The starting design was a 125-residue nanobody against a Cro/Cl family transcriptional regulator from Acidithiobacillus. All structures and outcomes here were computed, and no affinity was measured.

Target sequence: MDIRTYAIKHGGFPRIAEILGFNAEFLRQVAKGRRRVSAENAVRIELLTQGTVTRAELRPDIFHPRSPIQGDTSSQTPAAGRESA

Starting nanobody, numbered sequentially along the chain: QVQLQESGGGLVQAGGSLRLSCAASGRTDIIVNEGWFRQAPGKEREFVATINWNGTSTYYTDSVKGRFTISRDNAKNTVYLQMNSLKPDDTAVYYCAAIISIPRSVRDESDYDYWGQGTQVTVSS

The nanobody sat on a mostly helical patch. In CDR1, D29 and I30 lay against target L47, and the D29 backbone hydrogen-bonded to target R44. In CDR2, N52, W53 and N54 bonded to the backbones of target E18, L20 and G21, respectively, while S57 and Y59 also bonded to E18. In CDR3, I102 rested on target H10 and I19, and the backbones of I100 and P103 bonded to target Q50 and R15.

## Mutant 1: N52K

N52K, in CDR2, was predicted to weaken binding. The asparagine had hydrogen-bonded to the backbone of target E18, and with lysine the nanobody could not be placed reliably. A positive charge might seem to suit a nearby glutamate, but lysine was probably too long to reproduce that backbone bond.

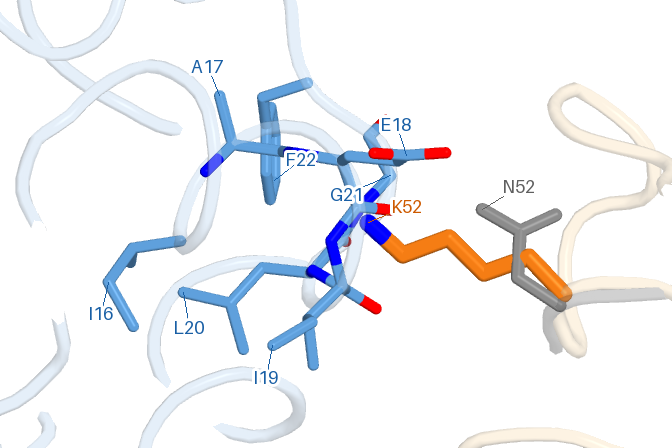
N52K laid onto the earlier pose near target I16 through F22, with the old side chain gray, the new one orange and target residues blue. Each close-up shows one of several predicted models, with close polar atoms joined by dashes; the text goes by what most predictions agree on, which may be fewer bonds.

## Mutant 2: I100Q

The CDR3 mutant I100Q was expected to be a weaker binder, and its position on the target became uncertain. I100 had bonded to target Q50 through its backbone, which glutamine could also do, so that contact does not explain the result.

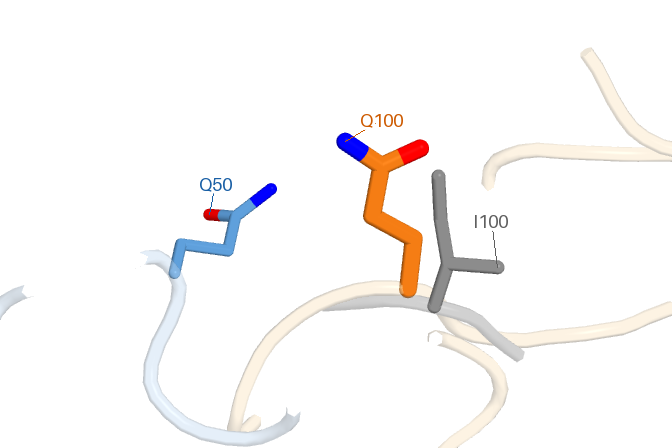
I100Q beside target Q50.

## Mutant 3: W53Y and R104T

Together, W53Y in CDR2 and R104T in CDR3 were predicted to weaken binding. W53 had bonded to the backbone of target L20 and lain against L20, R44 and L48, whereas R104 only grazed target R15. No dependable complex emerged. Losing tryptophan's broad ring was a plausible cause, but the mutations were not separated.

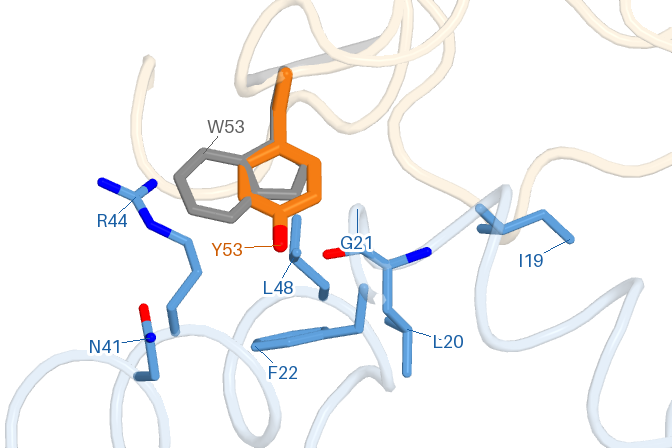
W53Y laid onto the earlier pose near target L20, R44 and L48.

## Mutant 4: W53F

W53F alone also gave an expected weaker binder, with no settled placement. Phenylalanine is aromatic, but smaller than tryptophan and without its ring NH. The site probably needed both a wide surface against the target's leucines and a donor aimed at the L20 backbone.

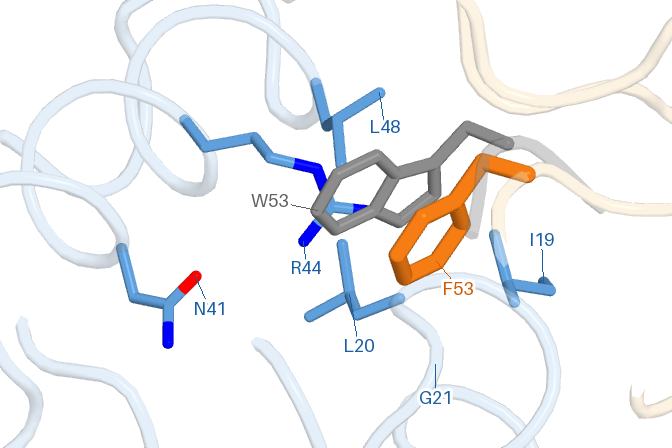
W53F near target L20, G21, R44 and L48.

## Mutant 5: N33F

N33F, in CDR1, was predicted to strengthen binding greatly. Asparagine had made no lasting contact, whereas phenylalanine settled against target I19, and binder S57 gained a bond to the backbone of target E18. Covering a hydrophobic side chain with a nonpolar ring likely drove the gain. This mutant became the best design so far.

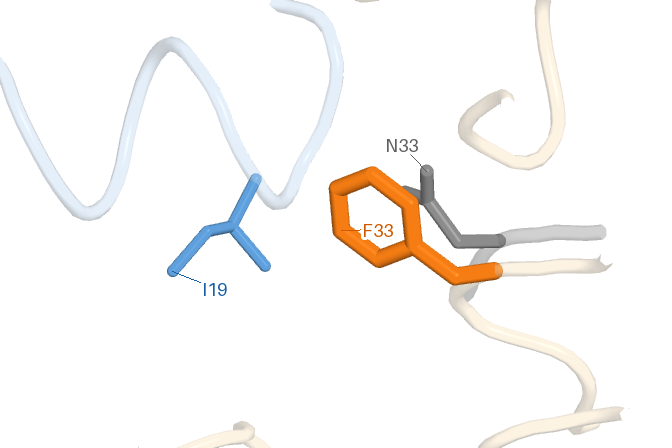
N33F beside target I19.

## Mutant 6: N52M

With N52M added, the nanobody was expected to be a much weaker binder. Methionine could not replace asparagine's hydrogen bond to the backbone of target E18, and the pose became unreliable. As with lysine, a long side chain seemed a poor substitute for a short amide.

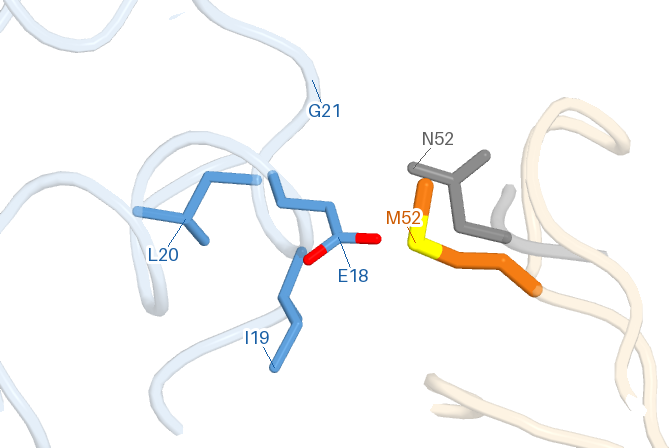
N52M near target E18 through G21.

## Mutant 7: V32I and S105D

Pairing V32I in CDR1 with S105D in CDR3 was predicted to strengthen binding. Valine had only brushed target I19 and L48, while the longer isoleucine pressed against I19. Position 105 made no sustained contact before or after, and binder S101 gained a hydrogen bond to target Q50. Fuller coverage of I19 was a reasonable explanation, though neither mutation was tested alone. Both joined N33F in the best design so far.

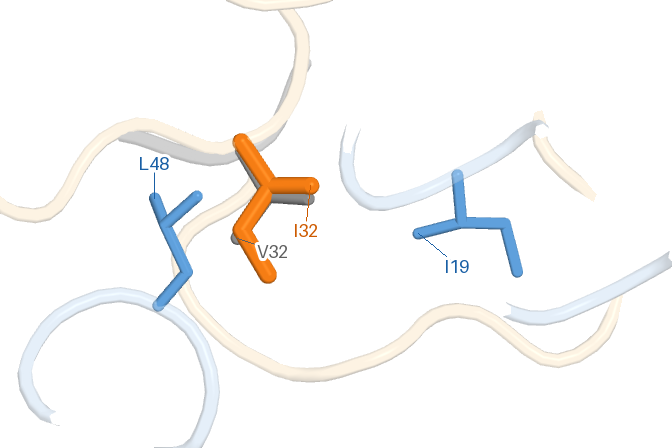
V32I near target I19 and L48.

## Mutant 8: I30L and F33I

The CDR1 pair I30L and F33I was predicted to weaken binding sharply. Position 30 still just skimmed target L47 and L48, but isoleucine at 33 scarcely reached target I19. Binder D29 lost its bond to target R44, and S57 lost its bond to the target E18 backbone, though it bonded to E18 another way. Binder W53 gained contact with target L20. Removing the ring may have mattered most, but I30L could have contributed.

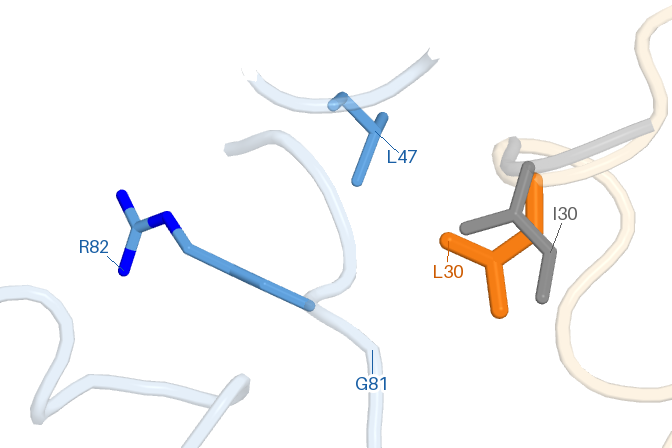
I30L near target L47, G81 and R82, with the old binder laid onto the new pose.

## Mutant 9: I30L and I32F

Combining I30L with I32F gave an expected far weaker binder. I30 had lightly touched target L47 and L48, and I32 had rested on target I19, but the mutant had no trustworthy pose. A ring at 32 may have crowded the neighboring F33. I30L was shared with the previous mutant, however, so it remained a suspect too.

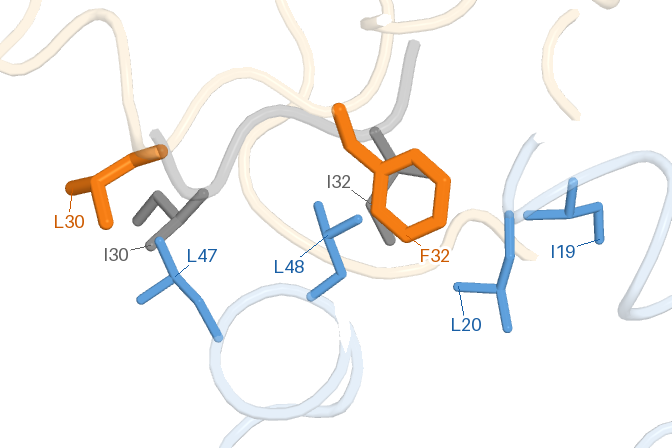
I32F and I30L near target I19, L20, L47 and L48.

## Mutant 10: Y59D and I100D

A large weakening of binding was predicted for Y59D in CDR2 with I100D in CDR3. Y59 had hydrogen-bonded to target E18, and I100 had by then only slight contact with target Q50. The mutant's placement was unresolved. Aspartate at 59 could have repelled E18, while a charge at 100 could have disturbed the loop.

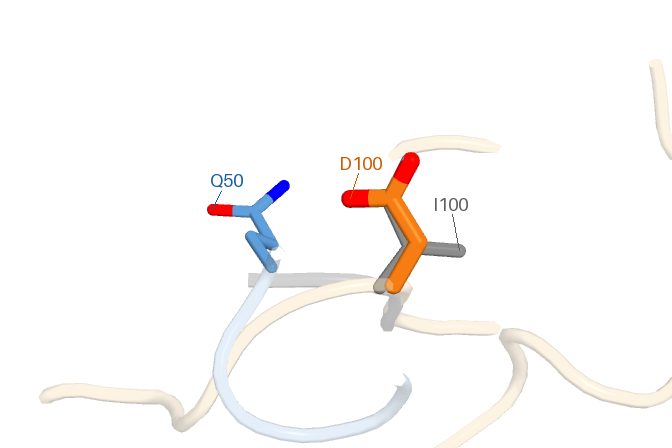
I100D laid onto the earlier pose beside target Q50.

## Mutant 11: S101P

S101P, in CDR3, was expected to produce a much weaker binder. Serine's hydrogen bond to target Q50 gave way to a glancing contact. Proline has neither a hydroxyl nor a backbone NH and restricts loop shape, any of which could account for the loss.

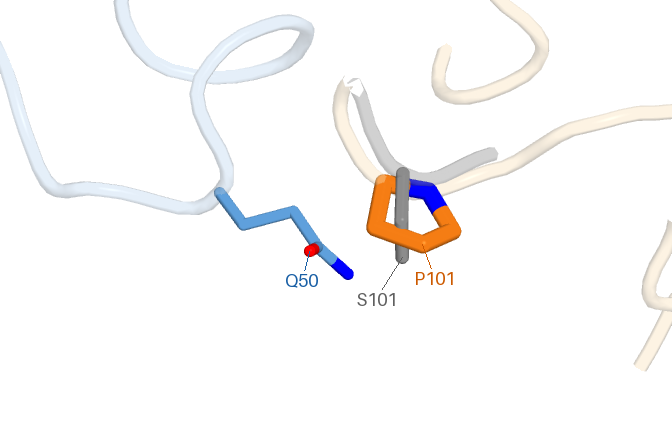
S101P beside target Q50.

## Mutant 12: N54S

The CDR2 mutation N54S was predicted to weaken binding considerably. Asparagine had lain against target G21 and bonded to its backbone, and with serine no convincing complex formed in the model. Serine is polar too, but was probably too short to make the same bond.

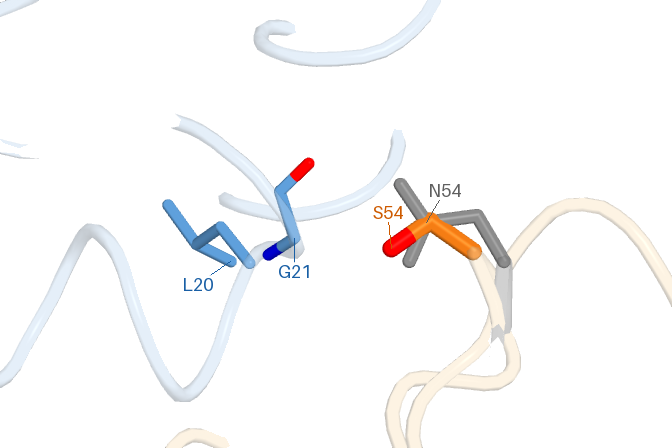
N54S near target L20 and G21.

## Mutant 13: S57G

S57G, also in CDR2, gave an expected far weaker binder. Serine had bonded to the backbone of target E18, whereas glycine kept no consistent contact. The missing hydroxyl was the likely cause, perhaps compounded by a looser backbone.

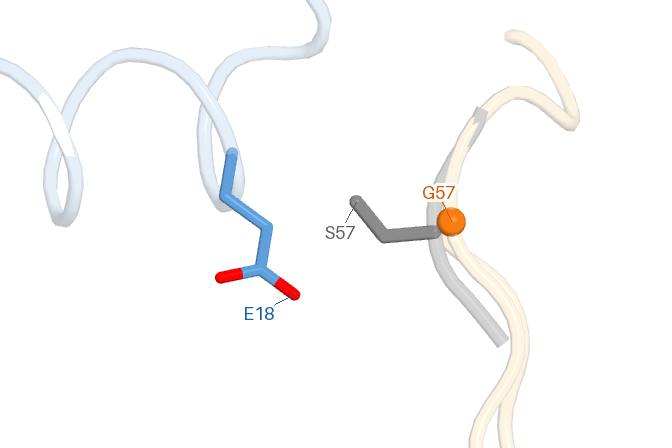
S57G beside target E18.

## Mutant 14: I31M and Y59E

I31M in CDR1 and Y59E in CDR2 were together predicted to weaken binding substantially. Position 31 stayed in faint contact with target L48. At 59, a hydrogen bond to target E18 was replaced by a negative charge close to that glutamate, and binder S57 traded its bond to the E18 backbone for a different one to that residue. Repulsion would fit both this mutant and the one containing Y59D, although neither isolated position 59.

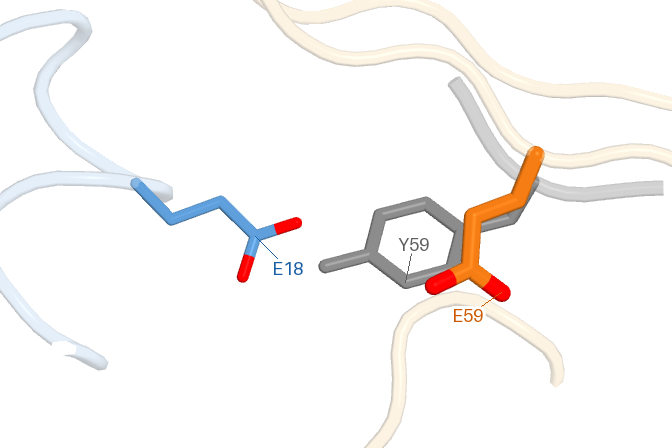
Y59E beside target E18.

## Mutant 15: R27T

The CDR1 mutant R27T was expected to be a much weaker binder. Arginine had only grazed target L47, and threonine made no regular contact, but the effects spread. Binder D29 lost its contacts with target R44 and L47, and I32 came off target I19, while I30 settled onto target L47 and L48. R27 may therefore have helped position the loop.

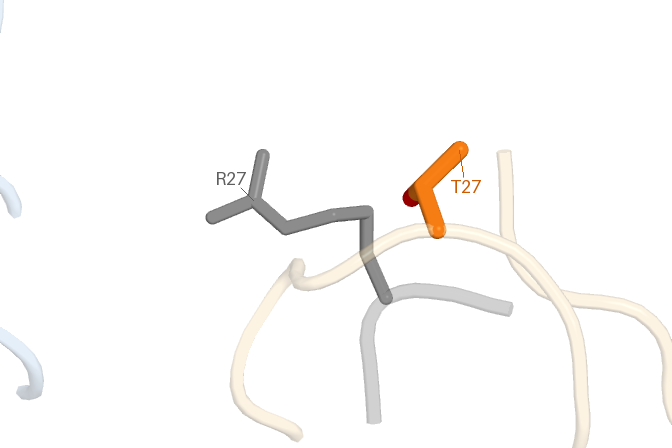
R27T with the old binder laid onto the new pose and no target residue close enough to be drawn.

## Mutant 16: I102F

I102F, in CDR3, was predicted to strengthen binding. Isoleucine had rested against target Y6, H10 and I19. Phenylalanine kept those contacts and also reached target R15, I16 and L20, suggesting that the ring filled a partly aromatic, partly aliphatic pocket more completely. The mutation was added to the best design so far.

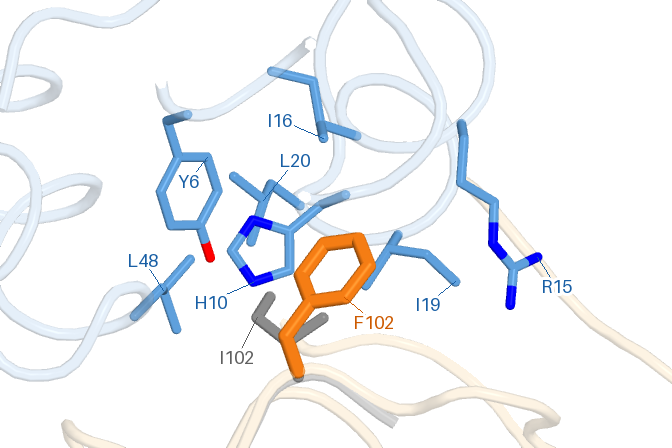
I102F among target Y6, H10, R15, I16, I19 and L20.

## Mutant 17: I30V

I30V left predicted binding essentially unchanged. Like isoleucine, valine only skirted target L47 and L48, so the missing methyl group apparently did little at this edge of CDR1. The mutation was not kept.

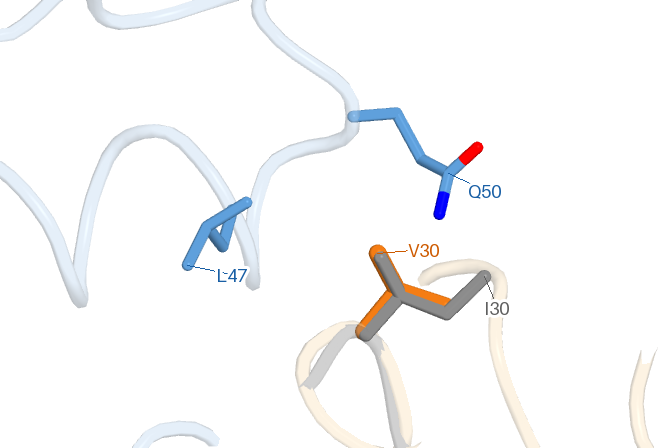
I30V near target L47 and Q50.

## Mutant 18: T56G

For T56G, in CDR2, the prediction was weaker binding. Threonine's light touch on target G21 disappeared. So small a contact hardly explains the result, and glycine may instead have loosened the turn beside N54 and S57.

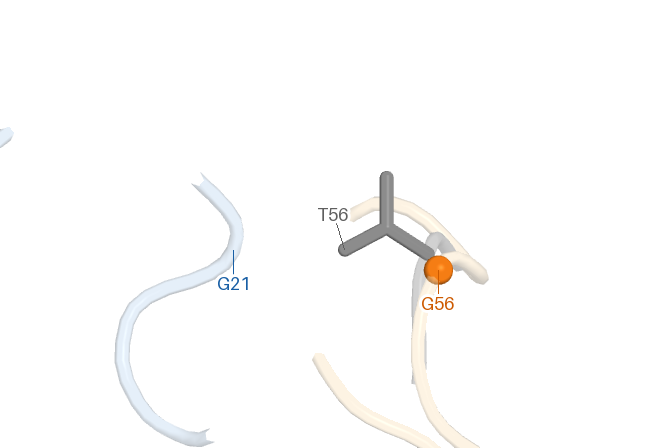
T56G beside target G21.

## The final design and what the target wants

The best design overall was mutant 16, carrying V32I, N33F, I102F and S105D. It had a confidently modelled interface and was expected to be a far stronger binder than the starting nanobody.

Final sequence: QVQLQESGGGLVQAGGSLRLSCAASGRTDIIIFEGWFRQAPGKEREFVATINWNGTSTYYTDSVKGRFTISRDNAKNTVYLQMNSLKPDDTAVYYCAAIISFPRDVRDESDYDYWGQGTQVTVSS

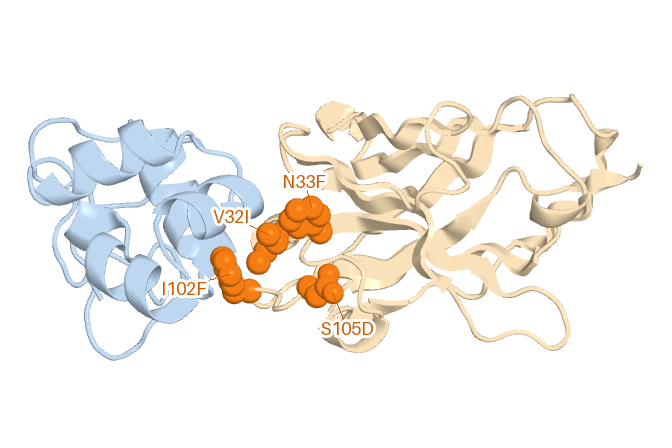
The whole final complex, with the target pale blue, the binder pale orange and side chains that differ from the start as orange spheres.

The predictions favored hydrophobic coverage of target I19, which binder I32, F33, F102 and P103 all touched. Phenylalanine suited position 33 and the pocket at 102, and the individual support for these two was clearer than for I32 or D105.

They also favored keeping CDR2's hydrogen bonds to the target backbone: asparagine at 52 for E18, tryptophan at 53 for L20, asparagine at 54 for G21 and serine at 57 for E18. W53 additionally covered target R44 and L48. Binder Y59 and S101 supplied neutral polar partners for target E18 and Q50.

The predictions argued against long side chains at binder position 52, smaller rings at 53, serine at 54, glycine at 56 or 57, and proline at 101. Paired mutations suggested also avoiding acids at 59 and a ring at 32. Position 30 tolerated valine, but R27 and I100 appeared worth keeping despite their slight contact with the target.